Researcher: The target is quinol monooxygenase YgiN: MFIAVYEFEIKAGTEAAFRAAWLDVTKAIYQFCGSYGSRLHCSENPLIFVGYAQWPDRAQWERDHQLTDPVYLTARQKMRDCLVQSRTVYTLDVCDDYLQSVHS

The starting nanobody, numbered sequentially like the target, is: QVQLQESGGGLVQAGGSLRLSCAASERPVEDYSMGWYRQAPGKEREFVATISKSGGTDYADSVKGRFTISRDNAKNTVYLQMNSLKPEDTAVYYCAASDRPEPYYVDYWGQGTQVTVSS

A model of the two together, with the target as the first chain:
Amino acid sequence: MFIAVYEFEIKAGTEAAFRAAWLDVTKAIYQFCGSYGSRLHCSENPLIFVGYAQWPDRAQWERDHQLTDPVYLTARQKMRDCLVQSRTVYTLDVCDDYLQSVHS
Amino acid sequence: QVQLQESGGGLVQAGGSLRLSCAASERPVEDYSMGWYRQAPGKEREFVATISKSGGTDYADSVKGRFTISRDNAKNTVYLQMNSLKPEDTAVYYCAASDRPEPYYVDYWGQGTQVTVSS
Repeated sequence: MFIAVYEFEIKAGTEAAFRAAWLDVTKAIYQFCGSYGSRLHCSENPLIFVGYAQWPDRAQWERDHQLTDPVYLTARQKMRDCLVQSRTVYTLDVCDDYLQSVHS
Repeated sequence: QVQLQESGGGLVQAGGSLRLSCAASERPVEDYSMGWYRQAPGKEREFVATISKSGGTDYADSVKGRFTISRDNAKNTVYLQMNSLKPEDTAVYYCAASDRPEPYYVDYWGQGTQVTVSS
């Protein structure tokens, strides 16, 4: 299983818009691109967010999926408008996995 | 990891043209989303143009219709053709690449090339 970790720096005053747009983007990626889902994390700096995404492999993650879904395209634009910068911090392969569900 | 080297910057009069080049090494440019960013003195670095792995392009509103990004896979090079240059286009221009197909992610930067547009 392939993991990507992202850092997002956002413009002041855009947190709510950014989080809403990020959610619409990740739902479309999950629905159409074969992602295993993702999580967005708040950090101690209110302008910095960390994304964690799970994928079958690097090839599926790297593929240009060429999404034309209108919700995705609108959300991608809104997310861009909130960003100062985004980057891939890590690309990882899972070696061992003992994550447990905290909700049943 | 891909390495990026910009060239083609310089001094040009307003209304003139320049073509920036970004030569890539170690990896093929077609494996990345490629882009150009710029930074004027005292300002944050800003998006200029991107070309996706599949060849789709997007531009900042301030340069749309004047700048064109292109890619030559045989030469492993990305270009930014800049026409109708204005003094506000004065900046250091950076070539950018990302493993991720979505635009606006940057994993690798070039060192930058200065473009100065005189009035």

Modeller: All structures and outcomes here come from computational predictions, not measurements.

Researcher: Does binding get worse or better with Arg100Val and Asp107Glu in the binder's CDR3?

Modeller: Most likely worse, by prediction. Arg100 originally lies against target Tyr6 and Trp61, hydrogen-bonding to the former, while Asp107 hydrogen-bonds to target Thr88. The variant cannot be placed reliably, and neither substitution can be blamed alone.

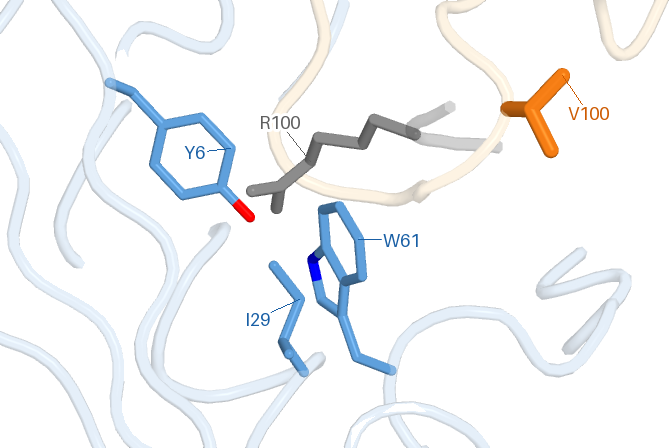
Arg100Val near target Tyr6, Ile29 and Trp61, with the old side chain gray, the new one orange and target residues blue. In every panel, a dashed line is a polar contact in that particular model; the text follows the consensus of the predictions, so the two can differ.

Researcher: After Asp99Arg and Tyr104Leu in CDR3, how well does it bind?

Modeller: Probably better, the prediction says, so this becomes the parent sequence for further trials. Arg99 keeps the contact with target Trp61, adds Thr88 and removes a negative charge near target Glu62, plausibly easing repulsion. Position 104 extends its packing from target Arg80 to Arg76 and Met79. Either substitution could be responsible.

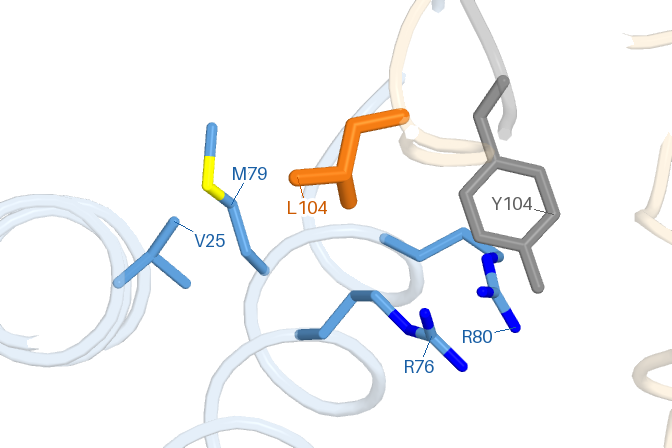
Tyr104Leu beside target Arg76, Met79 and Arg80.

Researcher: Are Tyr105Leu and Val106Tyr in CDR3 predicted to strengthen or weaken binding?

Modeller: They are predicted to weaken it. Leu105 still meets target Tyr6 and Phe8, but Tyr106 loses valine's backbone hydrogen bond with Ser86 on a target strand, which may contribute.

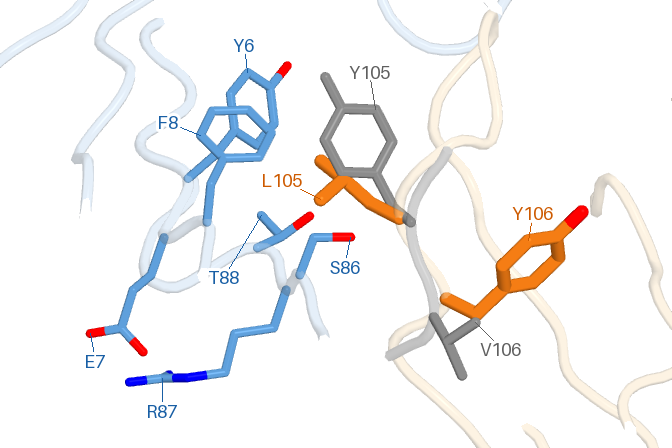
Tyr105Leu and Val106Tyr near target Tyr6, Phe8 and Ser86.

Researcher: Is binding worse or better with Ser52His in CDR2 plus Arg100Trp?

Modeller: Most likely worse, as modelled. His52 touches target Asp64 without serine's hydrogen bond. Trp100 reaches target Ile29 and Trp55 but gives up Tyr6 and the bond to Trp61's backbone. The added packing may not repay the lost polar contacts.

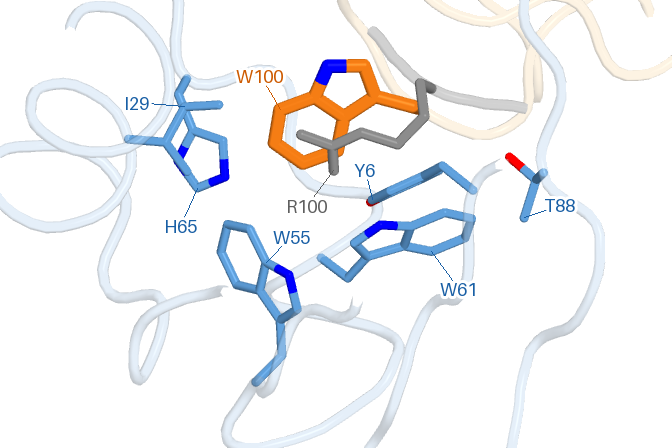
Arg100Trp among target Tyr6, Ile29, Trp55 and Trp61.

Researcher: How well does it bind after Asp58Glu in CDR2 and Pro101Lys in CDR3?

Modeller: It is expected to bind far less well. In the parent sequence, Asp58 forms salt bridges with target Arg76 and Arg80, and Pro101 rests on target Arg63 and Asp64. Longer side chains may not fit, but there is no dependable structure to show why.

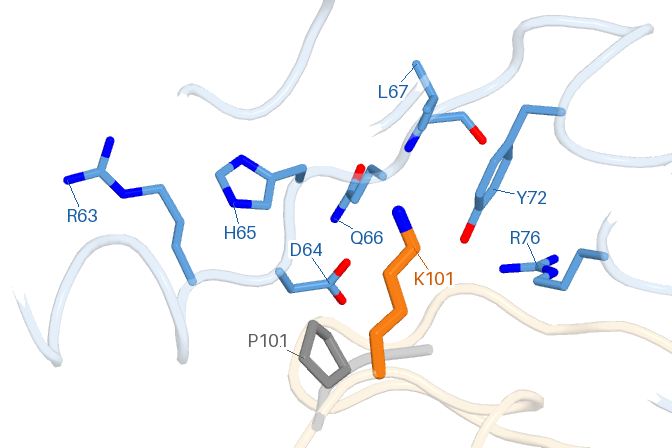
Pro101Lys near target Arg63, Asp64 and Arg76.

Researcher: Should Pro101Ser with Leu104Tyr strengthen or weaken binding?

Modeller: The pair is predicted to strengthen it, and both enter the parent sequence. Ser101 keeps proline's contact with target Asp64, while the restored Tyr104 loses leucine's contacts. Binder Glu102 gains a hydrogen bond to target His65, and Val106 loses its bond to target Ser86. Removing the rigid proline may let the loop resettle, though these mixed changes give no clear explanation.

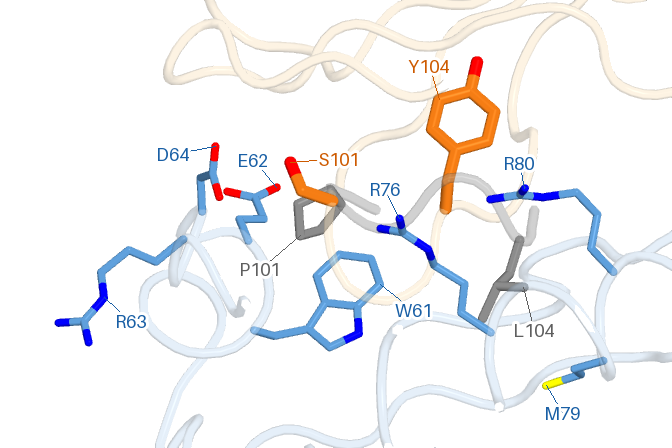
Pro101Ser and Leu104Tyr with target Asp64, Arg76, Met79 and Arg80.

Researcher: Does Glu30Ser in CDR1 make binding worse or better?

Modeller: Most likely neither; predicted binding is about the same. Neither residue makes lasting contact with the target, and the parent sequence keeps Glu30.

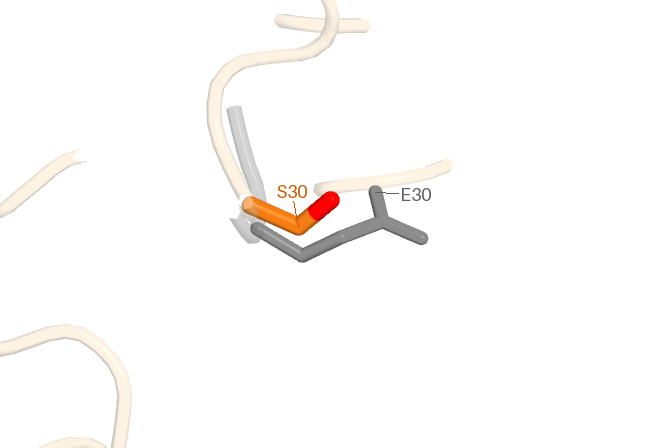
Glu30Ser, with no target residue close enough to draw.

Researcher: After Ser101Leu, how well does it bind?

Modeller: Probably far less well, by prediction. Leu101 loses serine's contact with target Asp64, and neighbouring Glu102 leaves target His65, although bonds form to target Ser86 and Thr88. A bulky hydrophobic side chain seems ill suited beside this polar target loop.

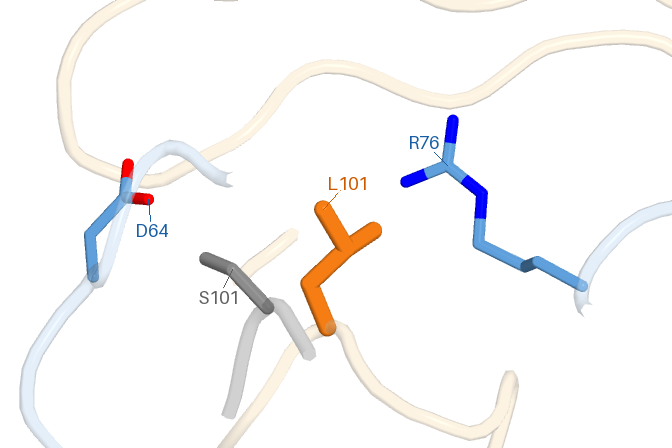
Ser101Leu near target Asp64 and Arg76.

Researcher: Is Val106Tyr alone predicted to strengthen or weaken binding?

Modeller: It is predicted to weaken it greatly. Both residues only graze target Ser86, so local contacts explain little. Elsewhere, binder Glu102 loses target His65 and binder Tyr104 meets target Val25, suggesting that the large ring displaces CDR3.

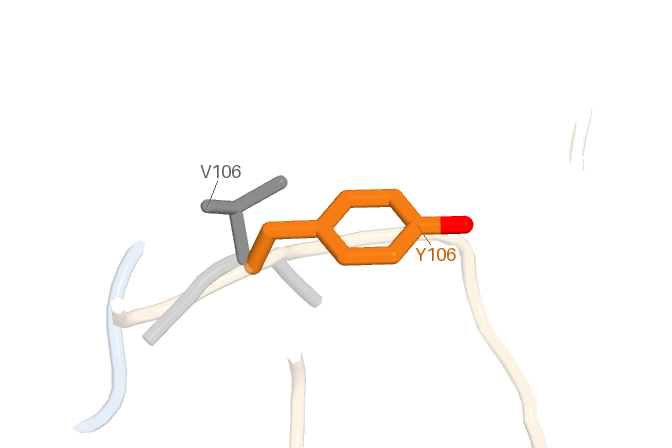
Val106Tyr, with no target residue near enough to show.

Researcher: Is binding worse or better with Arg100Leu and Glu102Thr?

Modeller: Far worse, most likely, as computed. Leucine cannot reproduce Arg100's side-chain hydrogen bonding, here to target Tyr6. Threonine may be too short for Glu102's bonds to the target backbone from His65 to Leu67. The variant has no reliable placement, so both explanations are tentative.

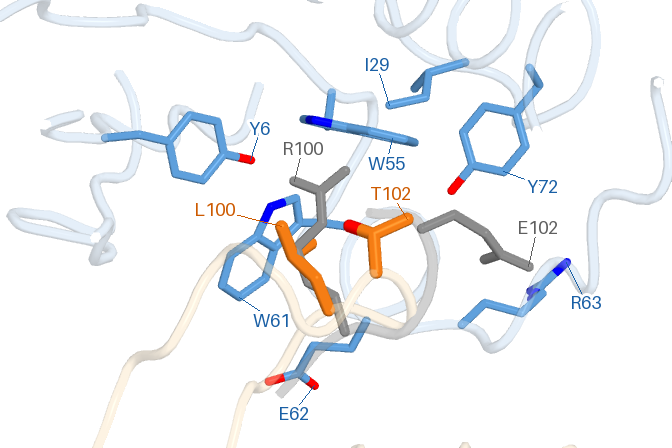
Arg100Leu and Glu102Thr with target Tyr6, Trp61 and Tyr72.

Researcher: How well does it bind with Arg99Leu and Asp107Val?

Modeller: Far less well is the prediction. Beforehand, Arg99 lies against target Trp61 and Asp107 hydrogen-bonds to target Thr88. Both become hydrophobic, but the resulting complex is too uncertain to show which contacts survive.

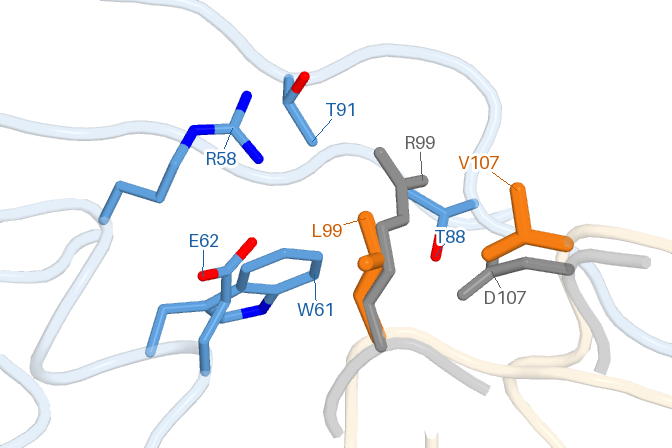
Arg99Leu and Asp107Val near target Trp61 and Thr88.

Researcher: Should Arg100Trp by itself strengthen or weaken binding?

Modeller: It is predicted to weaken it. Tryptophan adds packing against target Tyr6, Ile29 and Trp55, but arginine's hydrogen bond to Tyr6 goes, as does binder Glu102's hold on target His65. This aromatic patch seems to prefer a flexible, polar-tipped side chain to a rigid ring.

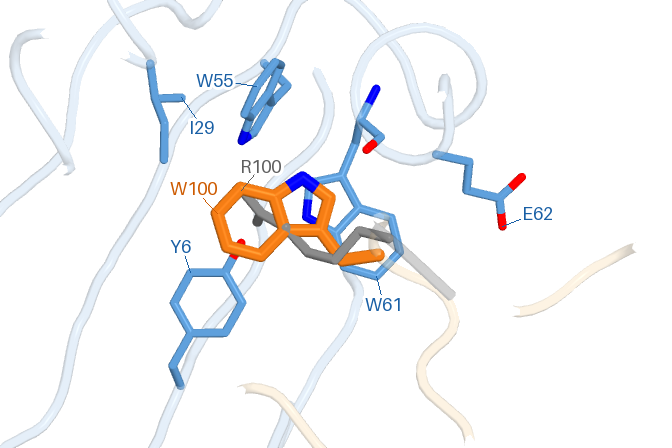
Arg100Trp beside target Tyr6, Ile29, Trp55 and Trp61.

Researcher: Does binding get worse or better with Pro103Asp in CDR3?

Modeller: Most likely better, as modelled, and Asp103 joins the parent sequence. It trades proline's packing against target Val25 and Ile29 for a salt bridge with Arg80 on a target helix. Binder Ser101 also gains a hydrogen bond to target Asp64. Charge pairing and a freer backbone may both help.

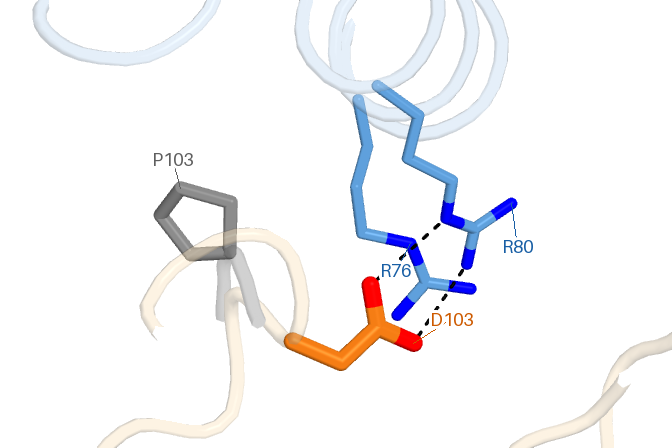
Pro103Asp near target Arg76 and Arg80, with the old binder laid onto the new pose.

Researcher: How well does this parent sequence bind after Tyr105Leu and Val106Tyr?

Modeller: It is expected to bind far less well. Leu105 keeps target Tyr6 and Phe8 but loses Ser86 and Arg87, and Tyr106 loses the backbone bond to target Ser86 that valine had regained. Given its solo trial, Val106Tyr may account for much of this.

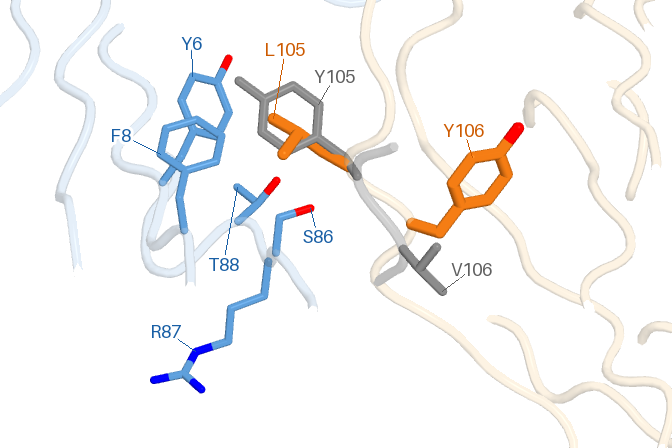
Tyr105Leu and Val106Tyr beside target Tyr6, Phe8, Ser86 and Arg87.

Researcher: Is Arg99Glu predicted to strengthen or weaken binding?

Modeller: It is predicted to weaken it sharply. Glu99 keeps target Trp61 and gains a salt bridge with target Arg58, but loses Thr88 and puts a negative charge near target Glu62, as Asp99 did. Those costs, with binder Tyr104 leaving target Arg76 and Arg80, apparently outweigh the new bridge.

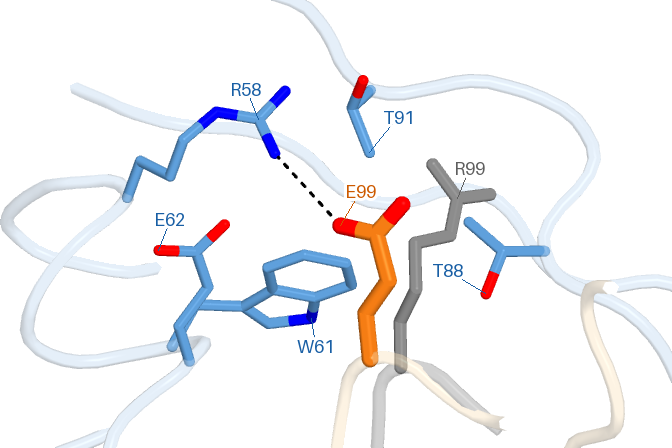
Arg99Glu among target Arg58, Trp61, Glu62 and Thr88.

Researcher: Is binding worse or better with Tyr105Ile?

Modeller: Most likely better, by prediction, so the parent sequence takes Ile105. It keeps target Tyr6 and Arg87 while releasing Phe8 and Ser86. Binder Tyr104 now reaches target Phe8, though it loses its bond to Ser86. The smaller side chain may make room for its neighbour.

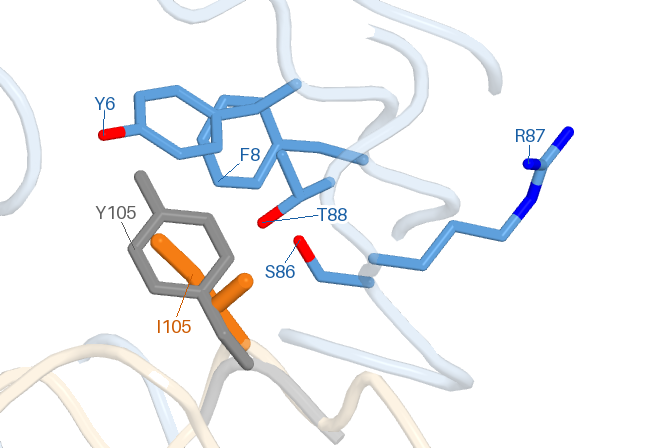
Tyr105Ile near target Tyr6, Phe8 and Arg87.

Researcher: After Asp58Arg and Arg99Leu, how well does it bind?

Modeller: Probably far less well, the prediction says. Binder position 58 loses its salt bridges with target Arg76 and Arg80 and brings a positive charge near Arg76. Binder Asp103 loses its bridge too. Leu99 retains packing against target Trp61 and Thr88, so the charge reversal looks the likelier cause, though it is not isolated.

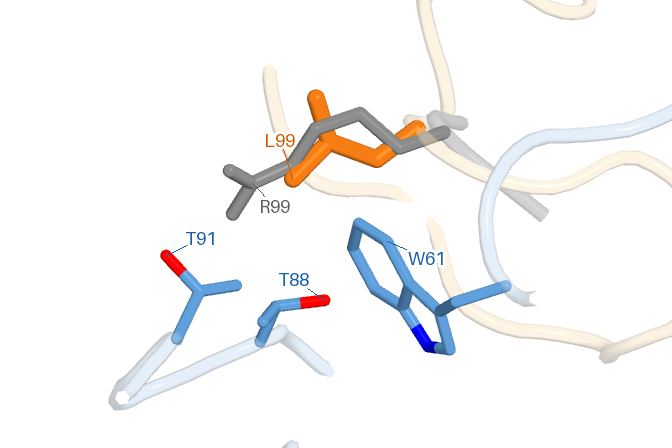
Arg99Leu beside target Trp61, Thr88 and Thr91.

Researcher: Which design is best overall, and what does this target want?

Modeller: The best carries Asp99Arg, Pro101Ser, Pro103Asp and Tyr105Ile, has a confidently modelled interface and is predicted to bind far better than the start: QVQLQESGGGLVQAGGSLRLSCAASERPVEDYSMGWYRQAPGKEREFVATISKSGGTDYADSVKGRFTISRDNAKNTVYLQMNSLKPEDTAVYYCAASRRSEDYIVDYWGQGTQVTVSS

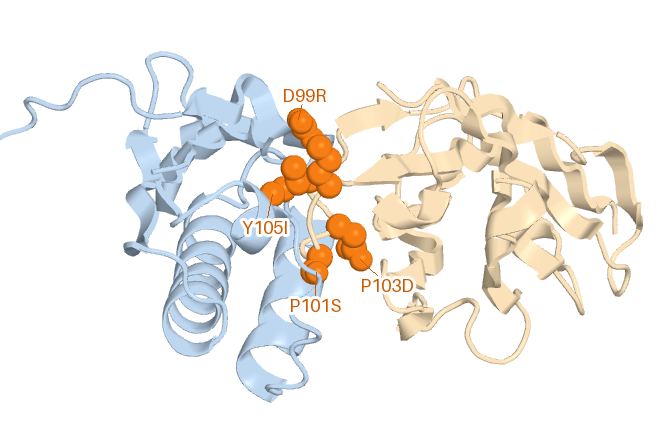
The whole final complex, with the target pale blue, the binder pale orange and side chains that differ from the start as orange spheres.

Modeller: CDR3 carries most of the interface, helped by CDR2. The predictions favor acidic binder residues at 58 and 103 facing target Arg76 and Arg80, and arginines at 99 and 100 against target Trp61. They favor small polar residues at 52 and 101, hydrogen-bonding to target Asp64.

In the best design, Glu102 bonds to target Tyr72, Tyr104 packs between target Phe8 and the Arg80 helix, and compact Ile105 meets target Tyr6. Val106 and Asp107 hold the target strand at Ser86 and Thr88.

Single substitutions argue against glutamate at 99, tryptophan at 100, leucine at 101 and tyrosine at 106. The preferences at 52, 58, 102, 104 and 107 are less certain, because those positions change only in pairs.